The target is a CSD domain-containing protein: MSSSLQTGTVKWFNEAKGFGFITPDDGSKDVFVNFNSIQGNRFQSLTEGEKVEFEVVDGPKGPQAQNVVHSAEVAKL

The starting antibody Fv, with heavy (HC) and light (LC) chains each numbered sequentially: VH: QVQLQESGPGLVKPSQTLSLTCSFSGFSLTNPRSSVGWIRQPSGKGLEWLAHITGFDVTFYNPSLKSRLTISKDTSKNQVSLKITSVTAADTAVYFCAHEDASSLALDYWGQGTLVTVSS VL: DIQMTQSTSSLSASVGDRVTITCRASQSVRNRLNWYQQKPGKAVKLLIYYASKLQSGVPSRFSGSGSGTDYTLTISSLQQEDFATYFCQQDLSSLLTFGQGTKLEIK

The predicted pose of the binder on its target:
């Protein structure tokens, strides 16, 4: 089984609660992201407007992101 | 400007606990966008990551050393401490602390390092 | 664990040369790859992050490239102050690992 990498922009992330949502670039529905899904990130957080790569899997509350990686580029506003 | 400086005992006997302190300025470890890590380098060898601590008090340890490591911070003093228990000659190294920035996820500022020798 | 390999431990070059230093990861690091410069008696300096992003204050003669498992640091015209040891490091995994280093020496 394989998942393709997608790209998107962090819509919001609550650092205290450790979760948020990513808006995929392909226009699909926003995807839930939990801090546990962020690769290598010792901050275990994301920043609104930040570009990310991720995979989507089925989760208990709908689609959720996994293997999330920062692209070190902030989305243009 | 971000600055970090390590301090340590210089010489430690085998089986004792090595205690290191990183004193820093130019950032605060109450800031969720910053963390401090410890890296060591034995003489003539490569760099080995040891541990990190974040502004949210989350800690990360190198799994091969985790049972012997404790990282902690004192945000009022702008200090991070690392303890390594049960040291051996293999723990002889230069020890660095470094800042990690949430945007780059890289170790963007380092101290100059402090040599710790484990000898009987 | 992701192992980082710098196959060349030492490289000789002259001022003005174009120098390339390579780094190979044991698995794809998805551009989560950083480059550092170490000189005796000085703090280690970050040069490049996210494979190709130049750190603030680093001269533009330094550049990074690559993807997947294979990454390169390039110095386009070597200066006297560039003689140092260079390390790659991945931050994709929670266990940060470094290459063994490549020492750049005066020819």

All structures and binding effects here are computed, and only experiments could confirm them.

The first design puts LC R32H into the starting template. LC Arg32, in CDR-L1, lies against target Val69 and hydrogen-bonds to the His70 backbone. The substitution is expected to reduce affinity sharply and is dropped. No reliable binding pose emerges, perhaps because histidine lacks arginine's reach and steady positive charge.

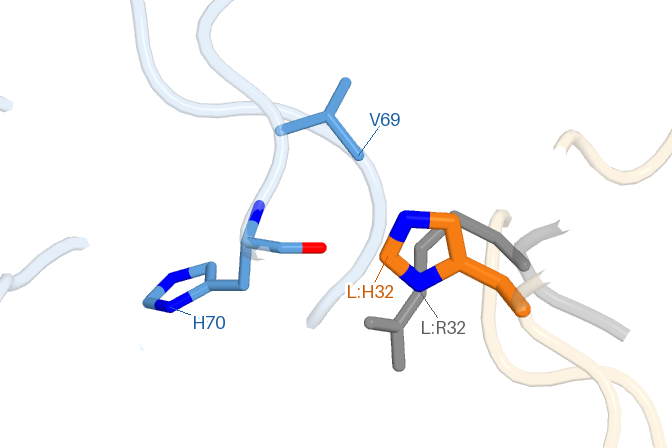
LC R32H beside target Val69 and His70, with the old side chain gray, the new one orange and target residues blue. These views use one predicted model apiece and draw its polar contacts as dashes; only those that persist from model to model count as bonds in the text.

HC S35G removes a CDR-H1 side chain that rests against target Phe43. This design is superior by the score and becomes the template. The glycine only grazes Phe43, but HC His52 now contacts that ring and hydrogen-bonds to the target Arg42 backbone, while HC Arg33 settles against target Thr47. The freed space may let these neighbours fit more closely.

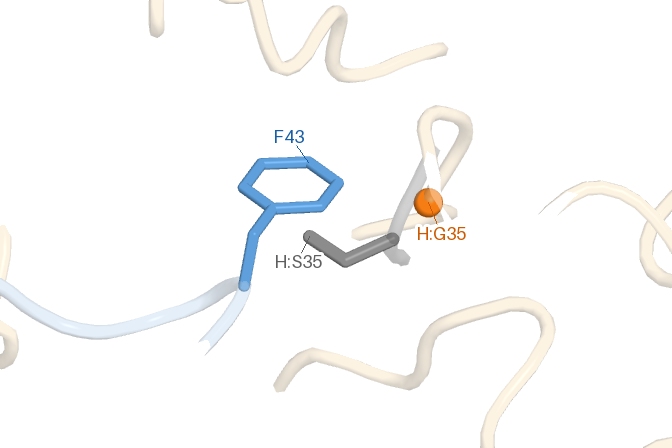
HC S35G beside target Phe43.

LC R30G replaces a CDR-L1 arginine that forms a salt bridge with target Glu53, hydrogen-bonds to the Asn67 backbone and touches Val69. By the score it is far inferior, so the template stands. The complex cannot be placed with confidence, probably because glycine can supply none of those side-chain interactions.

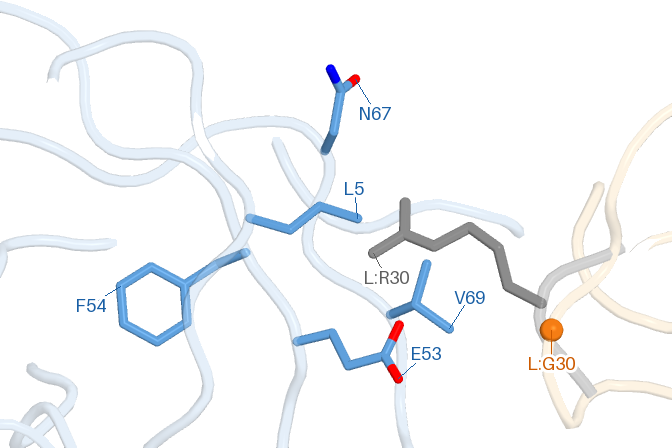
LC R30G overlaid on the template's pose, with target Leu5, Glu53, Phe54, Asn67 and Val69.

In CDR-L3, LC S94M lengthens a residue that only brushes target Gly40, Asn41 and Arg42. Predicted affinity is essentially unchanged, and serine stays. Methionine fits against this loop, but HC His52 loses its hydrogen bond to target Arg42 and its contact with Phe43, so gain and loss may cancel.

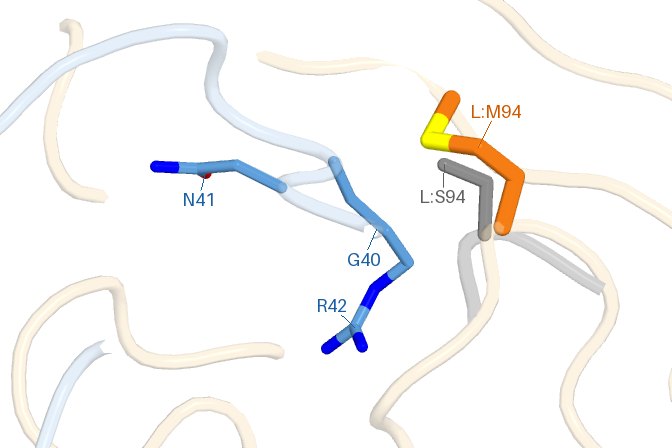
LC S94M beside target Gly40, Asn41 and Arg42.

HC R33Y changes the CDR-H1 arginine that hydrogen-bonds to target Thr47 and leans on it. A large reduction in affinity is expected, and the design is set aside. Tyrosine bonds to target Glu15 instead, which apparently cannot make up for losing the Thr47 contact or the positive charge.

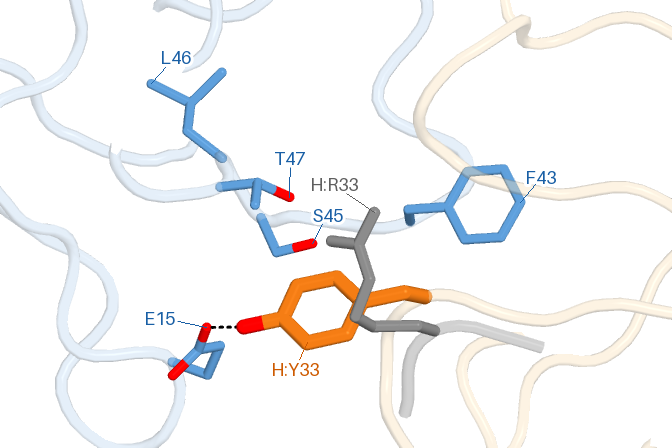
HC R33Y with target Glu15, Phe43, Ser45, Leu46 and Thr47.

LC L96W enlarges a CDR-L3 residue lying against target Arg42. The result is inferior by the score, so leucine remains. Tryptophan still meets Arg42, but HC Arg33 no longer packs against target Thr47, and HC His52 gives up its Arg42 hydrogen bond and Phe43 contact. The bulky ring may displace the target loop.

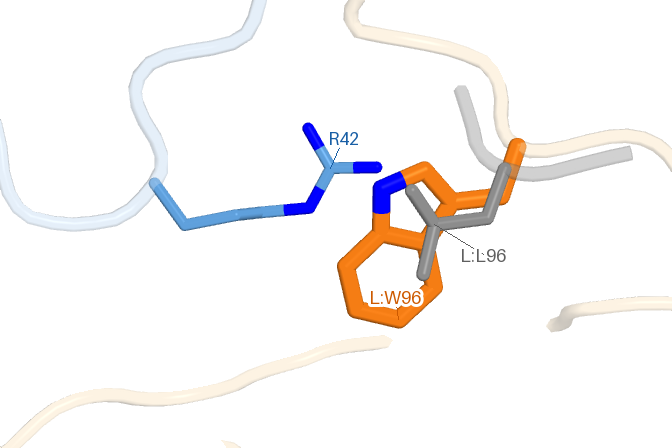
LC L96W beside target Arg42.

In CDR-H2, HC F56R replaces a phenylalanine that touches target Glu15. The substitution is expected to enhance affinity and joins HC S35G in the template. Arginine keeps the contact, adds a salt bridge to Glu15 and hydrogen-bonds to the backbone of target Phe43 and Gln44, although HC His52 loses touch with Phe43. A cationic hydrogen-bond donor plausibly suits this acidic, polar patch better than a nonpolar ring.

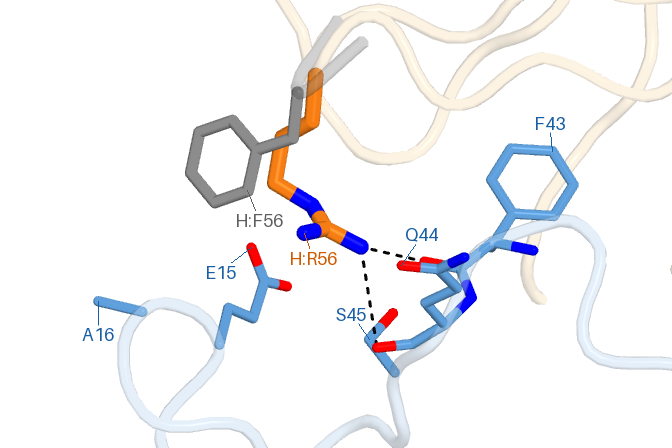
HC F56R with target Glu15, Ala16, Phe43, Gln44 and Ser45.

LC S94G removes a serine that, in the current template, hydrogen-bonds to the target Asn41 backbone. Affinity is predicted to fall, and the substitution is not kept. Glycine makes only a glancing contact with target Gly40, and the salt bridge from HC Arg56 to target Glu15 disappears. A side chain here, whether it hydrogen-bonds like serine or packs like methionine, may help hold the target loop in place.

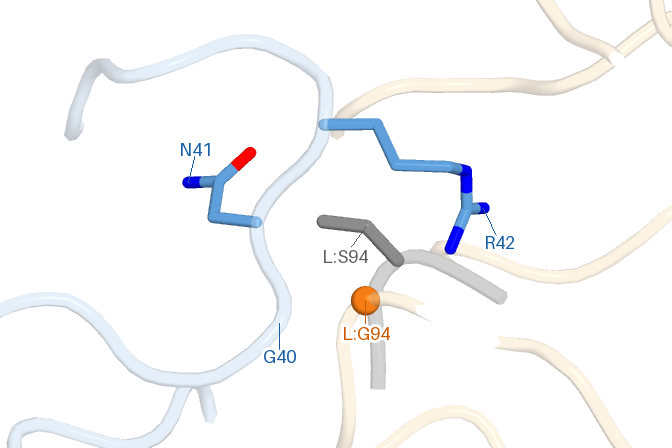
LC S94G beside target Gly40, Asn41 and Arg42.

HC S103L alters a CDR-H3 serine that scarcely reaches target Ala72. Superior by the score, this design becomes the template, carrying HC S35G/F56R/S103L. Leucine nestles against target Glu50, Ala72 and Val74, and LC Lys53 also gains contact with Ala72. The added nonpolar packing seems to outweigh the loss of the salt bridge between HC Arg56 and target Glu15.

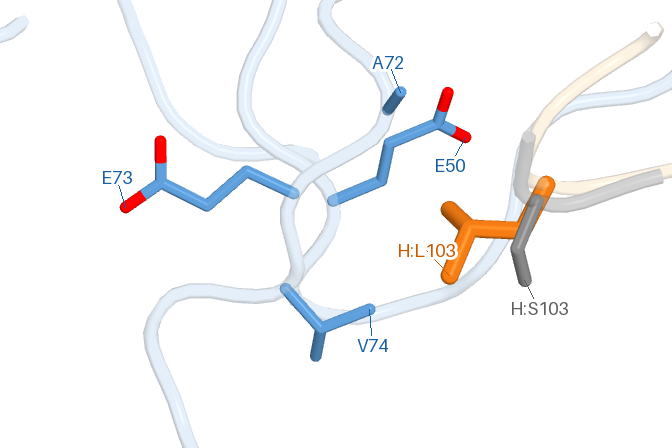
HC S103L with target Glu50, Ala72, Glu73 and Val74.

LC R30Y puts an aromatic ring in place of the arginine that engages target Glu53, Asn67 and Val69. This is expected to reduce affinity greatly, and the template is retained. Tyrosine finds no consistent contact with the target. Taken with the glycine result, this suggests that the site needs arginine's charge and hydrogen bonding, which bulk cannot replace.

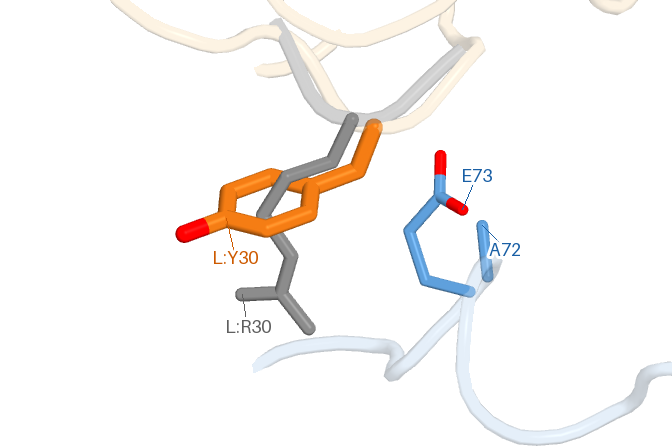
LC R30Y with target Ala72 and Glu73, the template overlaid on the variant's pose.

LC L96W is now made in the updated template, where the leucine still adjoins target Arg42. The design is again inferior by the score and is discarded. Tryptophan keeps that contact, but HC Phe60 parts from target Asn41, and hydrogen bonds vanish between the HC Leu105 backbone and target Arg42 and between LC Ser94 and the Asn41 backbone. Losses around this loop in both backgrounds point to crowding.

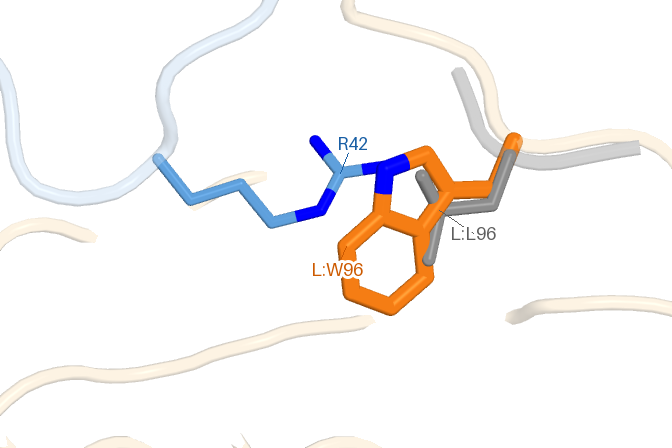
LC L96W beside target Arg42.

HC L103F exchanges the leucine that covers target Glu50, Ala72 and Val74. The two designs are comparable by the score, and leucine is kept. Phenylalanine holds on to Ala72 and Val74 while trading Glu50 for Glu73, so this surface appears to accept either large hydrophobic side chain.

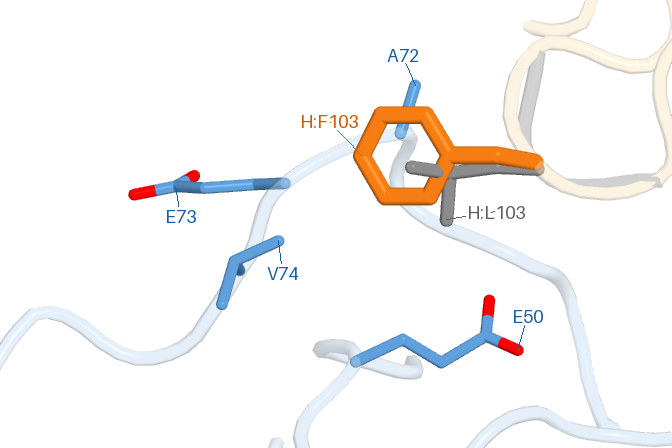
HC L103F with target Glu50, Ala72, Glu73 and Val74.

LC R32Y replaces the arginine that contacts target Val69 and the His70 backbone. The design is far inferior by the score and goes no further. As with histidine, no dependable pose is found; a rigid, neutral ring is probably a poor stand-in for a long, charged side chain.

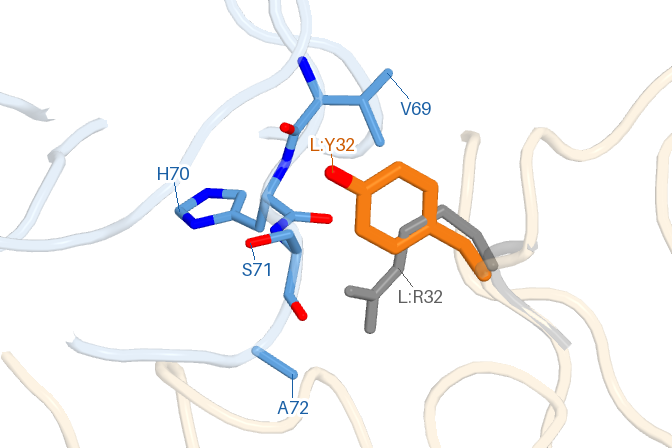
LC R32Y overlaid on the template's pose, with target Val69, His70, Ser71 and Ala72.

HC R56K swaps an arginine that at this stage rests on target Glu15 and hydrogen-bonds to its backbone. Little change in affinity is expected, and the template stays. Lysine preserves the hydrogen bond without the packing, which suggests that a flexible, positively charged donor is enough here.

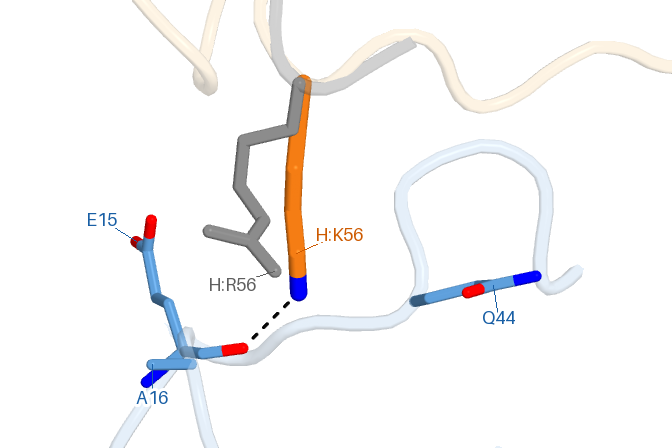
HC R56K with target Glu15, Ala16 and Gln44.

LC R32Q puts a neutral amide where arginine lies along target Val69 and hydrogen-bonds to the His70 backbone. The substitution is expected to reduce affinity by a wide margin, so arginine remains. Glutamine makes both of the same contacts, which leaves the drop unexplained by them. One possibility is that the positive charge matters, since glutamine, tyrosine and, for the most part, histidine all lack it.

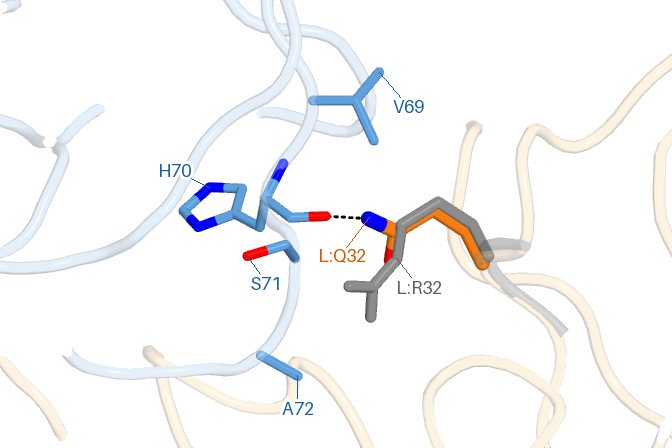
LC R32Q with target Val69, His70, Ser71 and Ala72.

LC L96I moves the branch point of the side chain that sits against target Arg42. By the score this design is about level with the template, which keeps its leucine. Isoleucine also rests against Arg42, and its similar size probably spares the target loop the crowding inferred for tryptophan.

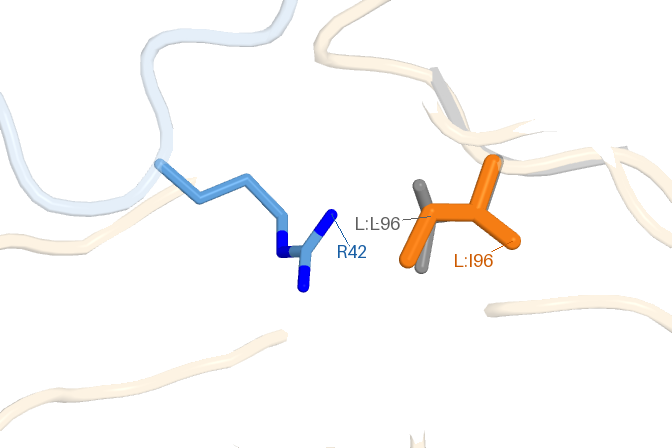
LC L96I beside target Arg42.

The best design of the series carries HC S35G/F56R/S103L with an unchanged light chain. It is far superior to the starting Fv by the score, and its interface is predicted with confidence.

Its sequence is: VH: QVQLQESGPGLVKPSQTLSLTCSFSGFSLTNPRSGVGWIRQPSGKGLEWLAHITGRDVTFYNPSLKSRLTISKDTSKNQVSLKITSVTAADTAVYFCAHEDALSLALDYWGQGTLVTVSS VL: DIQMTQSTSSLSASVGDRVTITCRASQSVRNRLNWYQQKPGKAVKLLIYYASKLQSGVPSRFSGSGSGTDYTLTISSLQQEDFATYFCQQDLSSLLTFGQGTKLEIK

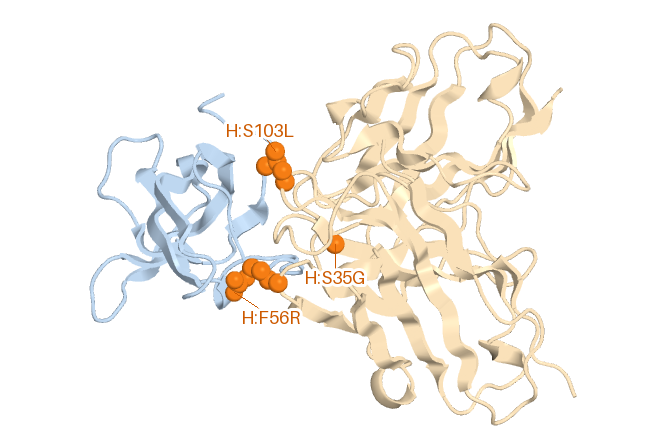
The whole final complex, with the target pale blue, the binder pale orange and the substituted residues, HC S35G/F56R/S103L, as orange spheres.

For this target, the predictions favor a binder anchored by three arginines. LC Arg30 pairs with target Glu53 and the Asn67 backbone, LC Arg32 holds target Val69 and the His70 backbone, and HC Arg33 engages target Thr47 and, in the final model, Glu15. Every replacement tried at these positions is expected to reduce affinity greatly, even one that keeps the contacts. A further positive side chain, arginine or lysine, is preferred at HC position 56, next to target Glu15.

Around the target loop from Gly40 to Phe43, the models favor a close fit without crowding. Target Arg42 forms a salt bridge with HC Glu100 and is surrounded by HC His52, HC Phe60, HC Leu105 and LC Leu96, although of these only LC Leu96 is varied here. That position suits a medium aliphatic side chain, leucine or isoleucine. HC position 35 does better with glycine than with serine, whereas LC position 94 benefits from a side chain that reaches the loop, either serine or methionine. Over target Ala72 and Val74, HC position 103 calls for a large hydrophobic residue, leucine or phenylalanine. The predictions argue against trading the anchoring arginines for neutral residues, placing tryptophan at LC position 96 or cutting LC position 94 back to glycine.